# Nanobody design against a DUF6894 protein

The target was a DUF6894 domain-containing protein from Aurantimonadaceae.

Target sequence: MARYFFDVQDGPDFVKDEDGHDCAAISDVRIAAMKALPAMIGARIPDGDGYRVSVIVRDDEDHAIYRASLTLESTWLSNRDGQ

Starting nanobody, numbered sequentially along the chain: QVQLQESGGGLVQAGDSLRLSCTTSGSISGIRAVGWFRQAPGEEREFGASILRNGIAIYADSVKGRFTISRDNAKNTVYLQMNSLKAEDTAVYYCAASKGLLLIEPSFADYWGQGTQVTVSS

The two are predicted to dock like this:
Amino acid sequence: MARYFFDVQDGPDFVKDEDGHDCAAISDVRIAAMKALPAMIGARIPDGDGYRVSVIVRDDEDHAIYRASLTLESTWLSNRDGQ
Amino acid sequence: QVQLQESGGGLVQAGDSLRLSCTTSGSISGIRAVGWFRQAPGEEREFGASILRNGIAIYADSVKGRFTISRDNAKNTVYLQMNSLKAEDTAVYYCAASKGLLLIEPSFADYWGQGTQVTVSS
């Protein structure tokens, strides 16, 4: 059992996890981070061409050890909509 | 110590809506996330939705589009609006709170409410 800190980036909004969660195994850290990403994305319409959600995991020595991200990218394929 | 009090459960028909409330009290300054889990008879407790203090909401796939989590910071209350209810939504619904940000599984909860029954008849 070790404590891990799951910092959350939701587009421009960043929240540092100051308290963290205990995990029984390092594989649980990856699963939690991967599960959280699609759960956060979906209902928002991004302002602009891109949108990213991220979870950055730090260990109890404040080392970043894992990052998971989902990125939405969009572009018009016609000059008509770019105006 | 943190206390969580759920309300709003009941018996409804399929297709109906319900709104659950969870009020937090006690030493709540360290609470970063509040959310809802549910447990059907013979099943394990399943994540539904959680919300951070800044309003970032996190939903399980099974409830996305039908359930909406929200918070009223002045009342220390988190709501779960449940629309288009199905028989499969029948469960005891538990409020949970966490000092950490990712309240997405039962082991990440620090505090639990007593639960409120939701029954959806077909």

All structures and binding effects here were computed, and none was measured in the laboratory.

## 1. Binder positions 98 and 108

The first round put glycine in place of Ser98 and leucine in place of Phe108, both in CDR3. The serine only grazed target His21, while the phenylalanine lay against target Phe6, His21, Cys23 and Ala32. The pair was predicted to be strongly affinity-reducing, and no reliable bound structure emerged. Leucine may have underfilled the ring's site, or glycine may have loosened the loop.

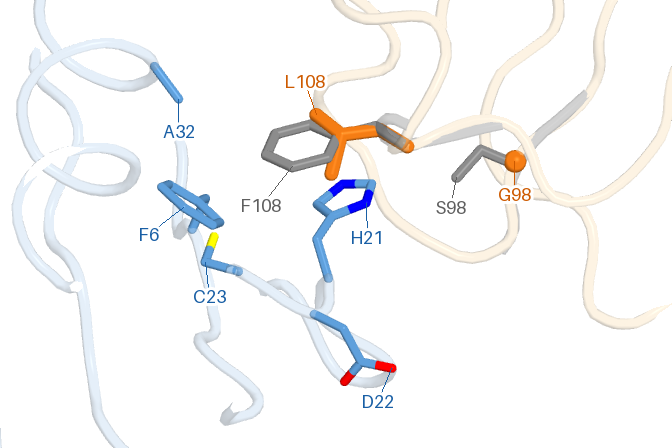
Glycine at 98 and leucine at 108, overlaid on the earlier pose near target Phe6, His21, Cys23 and Ala32, with old side chains gray, new ones orange and target residues blue. Dashes in these pictures mark polar contacts in a single prediction; the discussion ignores those that don't recur across predictions.

## 2. Binder position 99

Isoleucine went in place of Lys99, a CDR3 residue resting on target Asp19. This variant was predicted to bind less tightly than the working design, still the starting sequence. Its placement was uncertain, but losing a positive charge beside an aspartate was a plausible cause.

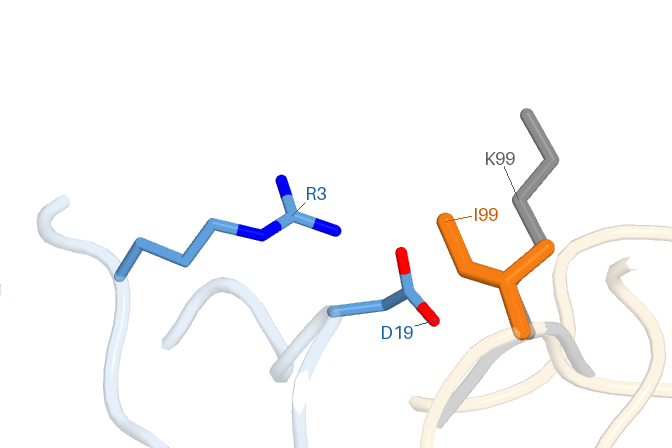
Isoleucine in place of Lys99, with target Arg3 and Asp19.

## 3. Binder position 58

Glutamine was tried in place of Ile58 in CDR2, which touched Ala39 and Met40 on the target's helix. With this change, the binder was expected to bind far worse. The model settled on no convincing complex. A polar amide probably suited this nonpolar patch poorly.

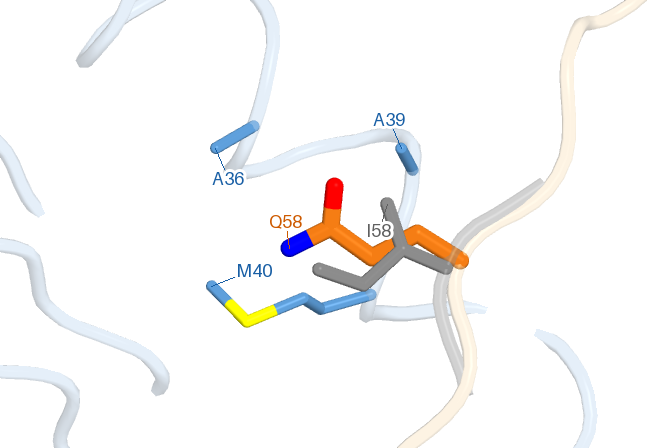
Glutamine in place of Ile58, overlaid on the earlier pose beside target Ala36, Ala39 and Met40.

## 4. Binder positions 104 and 108

This round combined methionine in place of Ile104 with leucine in place of Phe108. The CDR3 isoleucine had contacted target Ala32 and Lys35, with a backbone hydrogen bond to the lysine, and the ring had covered the neighboring patch. The prediction classed the pair as sharply affinity-reducing, without a dependable pose. Both replacements were hydrophobic, suggesting that shape mattered too.

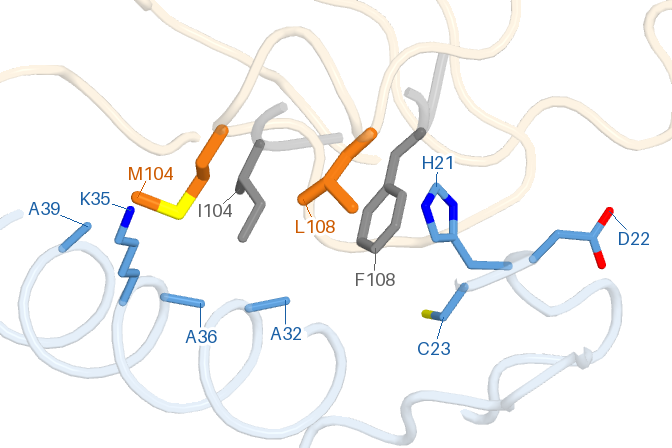
Methionine at 104 and leucine at 108, near target His21, Cys23, Ala32 and Lys35.

## 5. Binder position 98

Glutamine alone went in place of Ser98, at the fringe of target His21. The variant was computed to bind much less tightly than the working design and could not be placed reliably. The serine's faint contact did not explain so large a loss; the loop may have lacked room for a longer side chain.

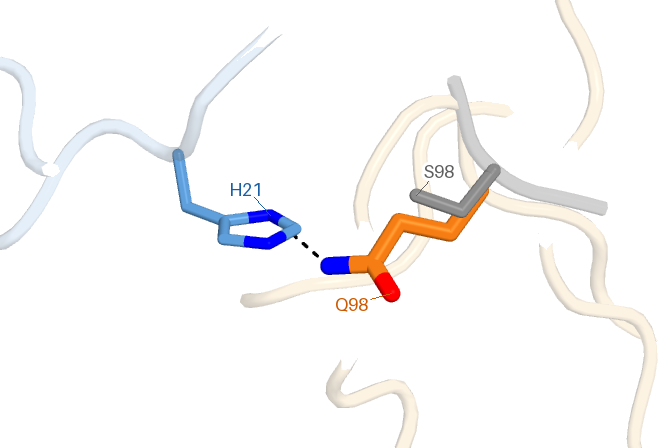
Glutamine in place of Ser98, with target His21.

## 6. Binder positions 104 and 108

The changes were aspartate in place of Ile104 and serine in place of Phe108, whose side chains had both met target Ala32. Given these, the binder was predicted to bind far worse. No trustworthy arrangement was found. Two small polar groups presumably left hydrophobic surface uncovered, even with target Lys35 nearby as a possible partner for the aspartate.

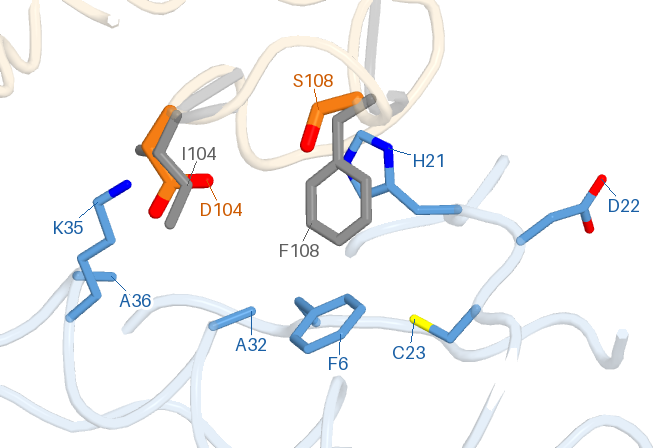
Aspartate at 104 and serine at 108, overlaid on the earlier pose near target Phe6, His21, Ala32 and Lys35.

## 7. Binder positions 56 and 102

Arginine in place of Ile56 came with tryptophan in place of Leu102. In CDR2, the isoleucine had touched target Asp10 and Met40; in CDR3, the leucine had sat against target Phe6 and Ala36, its backbone hydrogen-bonded to target His21. The computed effect was strongly affinity-reducing, and the binding mode was unresolved. Either tryptophan's bulk or a charge beside the methionine could have been responsible.

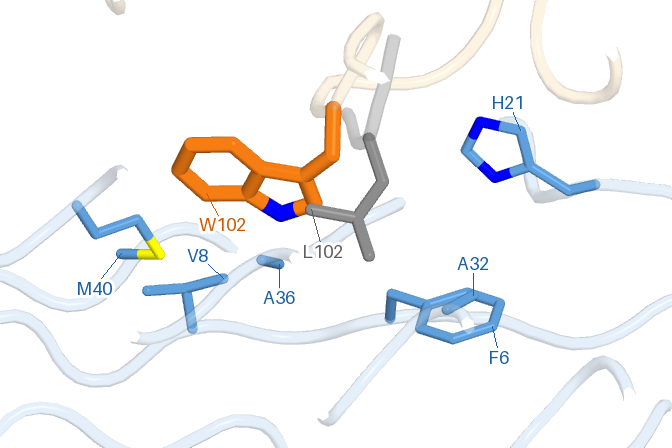
Tryptophan in place of Leu102, among target Phe6, Val8, His21 and Ala36.

## 8. Binder position 101

Tyrosine went in place of Leu101 in CDR3, which contacted target Val8, Val15 and Asp17 and made a backbone hydrogen bond to target His21. The variant was predicted to bind much less tightly than the working design. No credible complex formed, perhaps because the ring was too large to let the backbone approach.

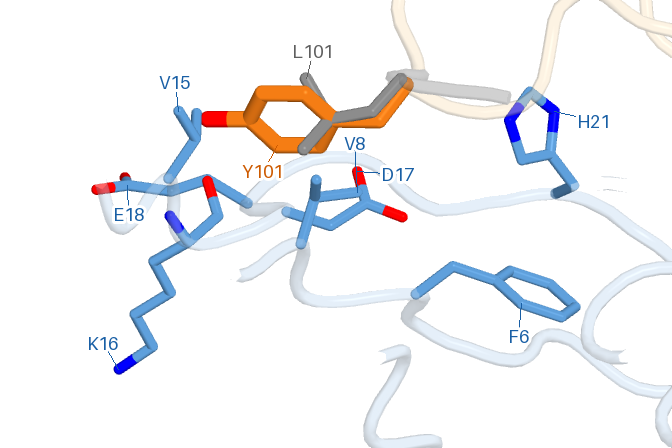
Tyrosine in place of Leu101, overlaid on the earlier pose near target Val8, Val15, Asp17 and His21.

## 9. Binder positions 57 and 102

This round put tyrosine in place of Ala57 and asparagine in place of Leu102. The CDR2 alanine had just brushed target Ala39 and Met40, while the leucine had occupied the space by target Phe6 and Ala36. With both changes, the binder was expected to bind far worse, and its position was indeterminate. Burying an amide in a hydrophobic site may have been costly, though the tyrosine could also have interfered.

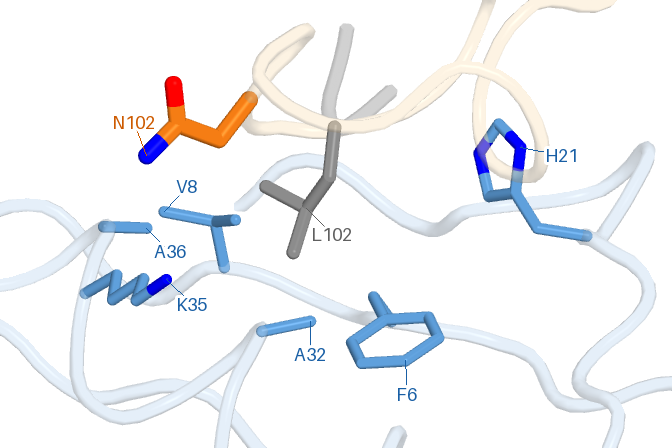
Asparagine in place of Leu102, near target Phe6, Val8, His21 and Ala36.

## 10. Binder position 101

Valine was tried in place of Leu101, the residue against target Val8, Val15 and Asp17. The change was predicted to be affinity-enhancing, and this variant became the working design.

Valine kept those contacts and the bond to target His21, adding a backbone hydrogen bond to target Asp17. Binder Leu52 also reached target Val15, and binder Leu102 reached target Ala32. The shorter side chain may have let the loop settle closer in this design.

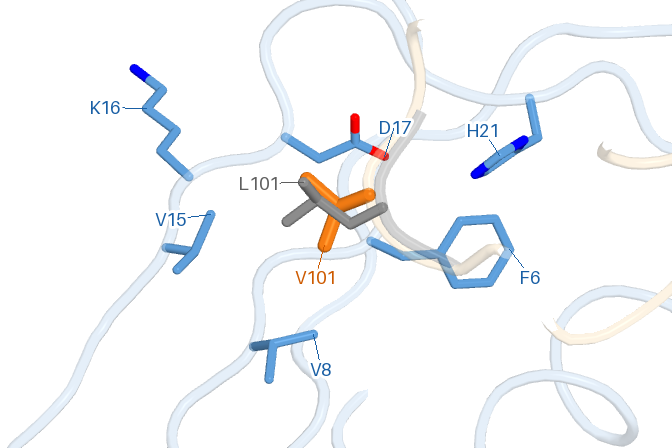
Valine in place of Leu101, with target Val8, Val15, Asp17 and His21.

## 11. Binder positions 58 and 59

Phenylalanine in place of Ile58 was paired with leucine in place of Tyr59, both in CDR2. The isoleucine had touched target Ala39 and Met40, and the tyrosine had shared a backbone-to-backbone hydrogen bond with that alanine. The variant was predicted to bind much more tightly than the working design, and both changes were carried forward with Val101.

Phe58 extended the contact to target Ala36, and Leu59 preserved the backbone bond. Binder Ile56 picked up target Met40, while binder Val101 lost target Val15. Broader nonpolar coverage of the helix was a plausible reason, but neither change was tested alone.

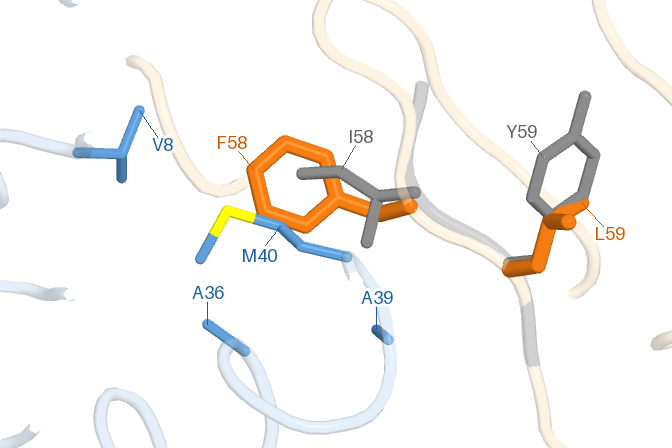
Phenylalanine at 58 and leucine at 59, with target Val8, Ala36, Ala39 and Met40.

## 12. Binder position 99

Arginine went in place of Lys99, beside target Asp19. The binder was expected to bind about as well as before, so lysine stayed. Arginine retained the contact and added a salt bridge to Asp19. Together with the isoleucine result, this suggested that positive charge mattered more than which residue supplied it.

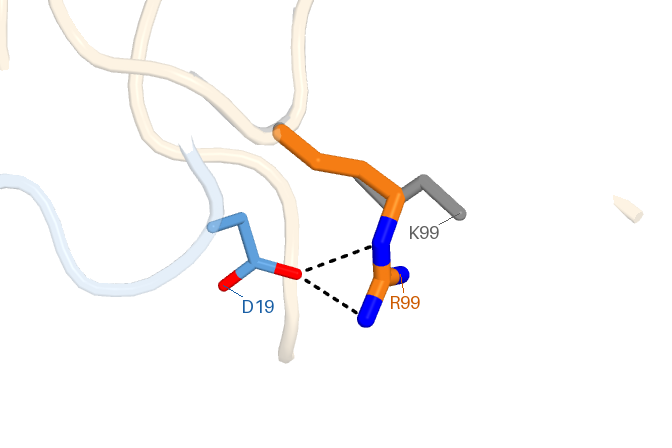
Arginine in place of Lys99, beside target Asp19.

## 13. Binder positions 52 and 56

The changes were isoleucine in place of Leu52, which touched target Val15, and phenylalanine in place of Ile56, which touched target Asp10, Asp13 and Met40. This CDR2 pair was classed as affinity-reducing in the prediction and was dropped.

Ile52 kept its contact. Phe56 gained target Val8 and Val15 but left Met40, and binder Phe58 lost target Ala36. Reduced contact with the helix may have outweighed the gains, which included a salt bridge from binder Glu105 to target Lys35.

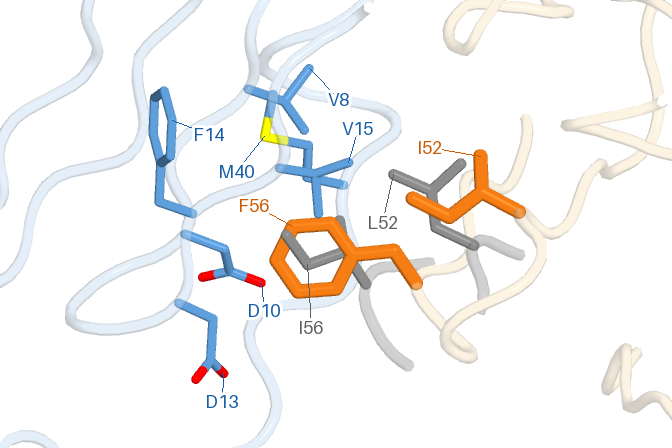
Isoleucine at 52 and phenylalanine at 56, with target Val8, Asp10, Asp13, Val15 and Met40.

## 14. Binder positions 57 and 102

Valine in place of Ala57 came with phenylalanine in place of Leu102. The alanine had skimmed target Ala39 and Met40, and the leucine had contacted target Phe6, Ala32 and Ala36. The variant was computed to bind less tightly than the working design and was set aside.

Val57 reached target Ala43, and Phe102 added packing against target Val8, His21, Ala33 and Val55. However, binder Arg32 lost its salt bridge to target Asp19, and binder Ile56 left target Met40. The extra bulk may have shifted the binder at its edges.

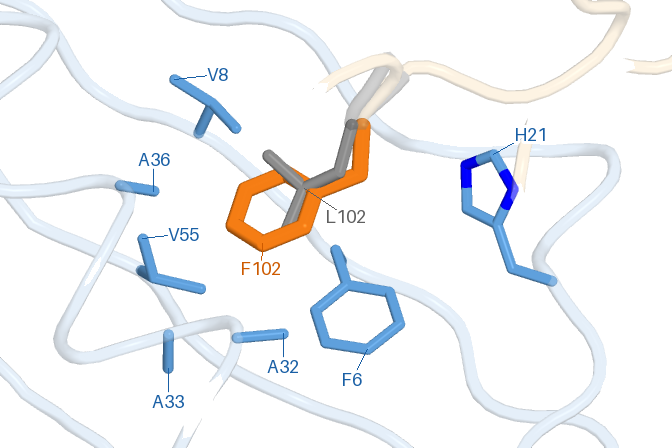
Phenylalanine in place of Leu102, among target Phe6, Val8, His21, Ala32, Ala36 and Val55.

## 15. Binder position 52

Tyrosine alone went in place of Leu52, next to target Val15. With it, the binder was predicted to bind far worse. The ring still met Val15, but binder Ile56 lost target Asp13, binder Phe58 lost target Ala36, and binder Val101 lost its bond to target Asp17. Tyrosine probably displaced its neighbors in a site sensitive to shape.

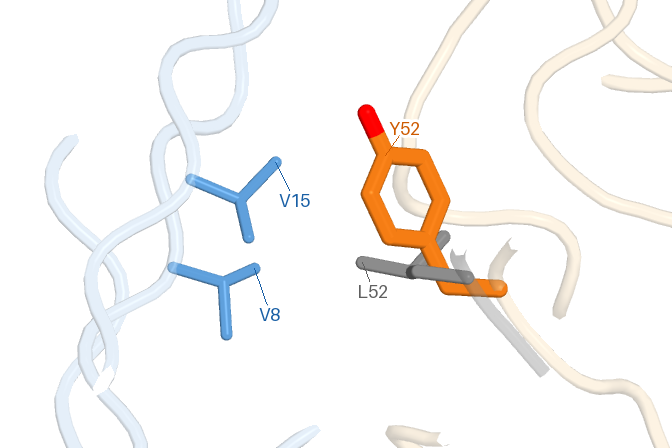
Tyrosine in place of Leu52, with target Val8 and Val15.

## 16. Binder positions 32 and 108

This round put lysine in place of Arg32, the CDR1 salt-bridge partner of target Asp19, and proline in place of Phe108, which now covered target His21, Cys23 and Ala32. The pair was predicted to be affinity-reducing and was not kept.

Lys32 made no lasting contact, and Pro108 retained only His21. New contacts with target Phe14 and Lys35 came with losses at target Asp17 and Ala36. Lysine's shorter reach or the missing aromatic surface could have caused the decline.

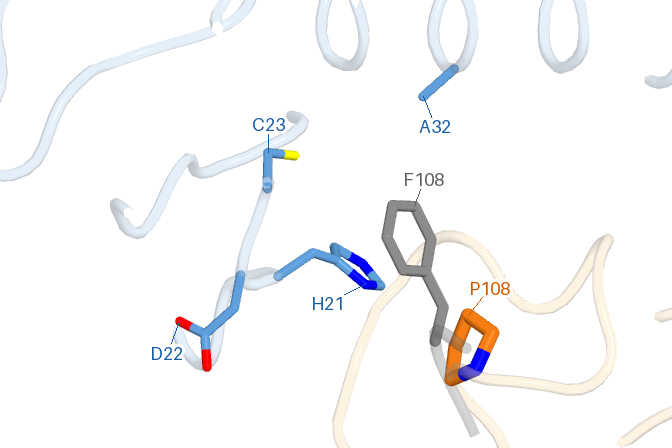
Proline in place of Phe108, near target His21, Asp22, Cys23 and Ala32.

## 17. Binder positions 52 and 98

Histidine in place of Leu52 was combined with aspartate in place of Ser98. The leucine had rested on target Val15, and the serine had lightly met target His21. The variant was expected to bind less tightly than the working design, which stood unchanged.

His52 kept its contact, and Asp98 hydrogen-bonded to His21. Yet binder Val101 lost both backbone bonds, and binder Arg32 lost its salt bridge. The new interactions apparently did not make up for these losses.

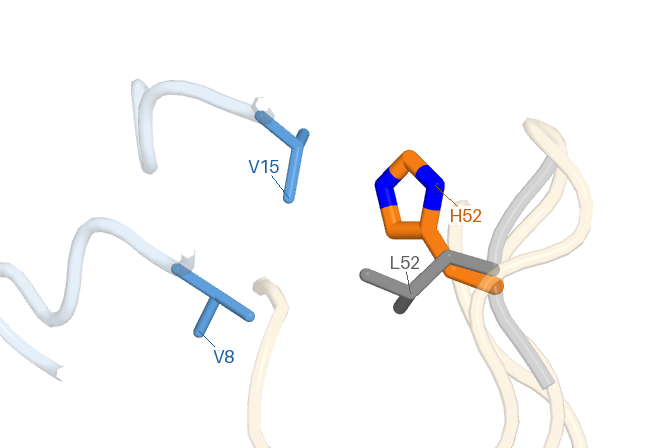
Histidine in place of Leu52, with target Val8 and Val15.

## 18. Binder position 101

Leucine went back in place of Val101, which touched target Val8 and Asp17 and made backbone bonds to target Asp17 and His21. The binder was predicted to bind about equally well, so valine stayed. Leucine regained target Val15 but gave up the Asp17 bond, and binder Phe58 reached target Val8. Valine's earlier advantage therefore seemed to depend on the surrounding residues.

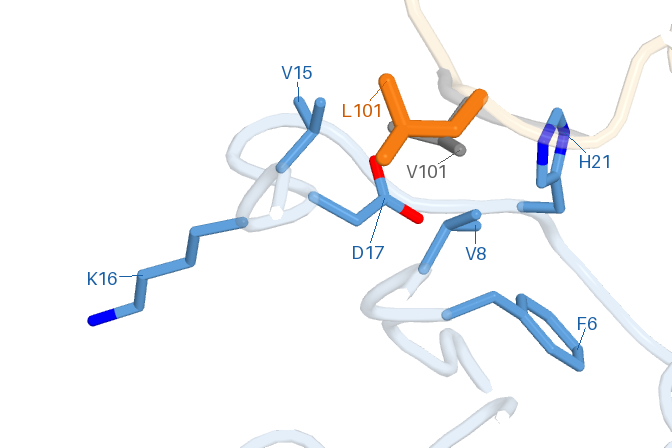
Leucine in place of Val101, with target Val8, Val15, Asp17 and His21.

## The final design and what the target wants

The best design came from round 11 and differed from the start by Phe58, Leu59 and Val101. It was predicted to bind far better, with a confidently modelled interface.

Final sequence: QVQLQESGGGLVQAGDSLRLSCTTSGSISGIRAVGWFRQAPGEEREFGASILRNGIAFLADSVKGRFTISRDNAKNTVYLQMNSLKAEDTAVYYCAASKGVLLIEPSFADYWGQGTQVTVSS

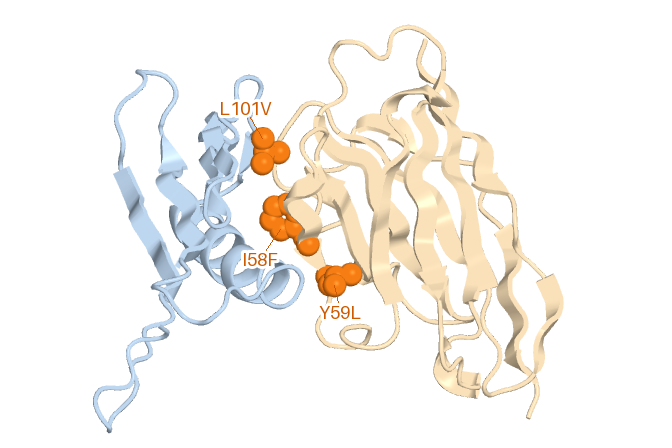
The final complex, with the target pale blue, the binder pale orange and the changed side chains as orange spheres.

The predictions favored closely fitted hydrophobic side chains between the target's strands and helix. In CDR3, that meant valine or leucine at 101 against target Val8, and leucine at 102 against target Phe6, with both backbones bonded to target His21. Binder Ile104 on the helix and Phe108 beside target His21, Cys23 and Ala32 were best retained, although positions 102, 104 and 108 were only changed in pairs.

In CDR2, the predictions favored Leu52 on target Val15, Ile56 by target Met40, and Phe58 across target Ala36, Ala39 and Met40, accompanied by Leu59 with its backbone bond. Around target Asp19, they favored binder Arg32 and either lysine or arginine at 99.

The single changes they disfavored were tyrosine at 52 or 101, glutamine at 58 or 98, and isoleucine at 99. Paired changes that brought polar residues or larger rings to 102, or removed the ring at 108, also lowered predicted binding. Added contacts tended not to help when the existing salt bridge, backbone bonds or helix packing were lost in exchange.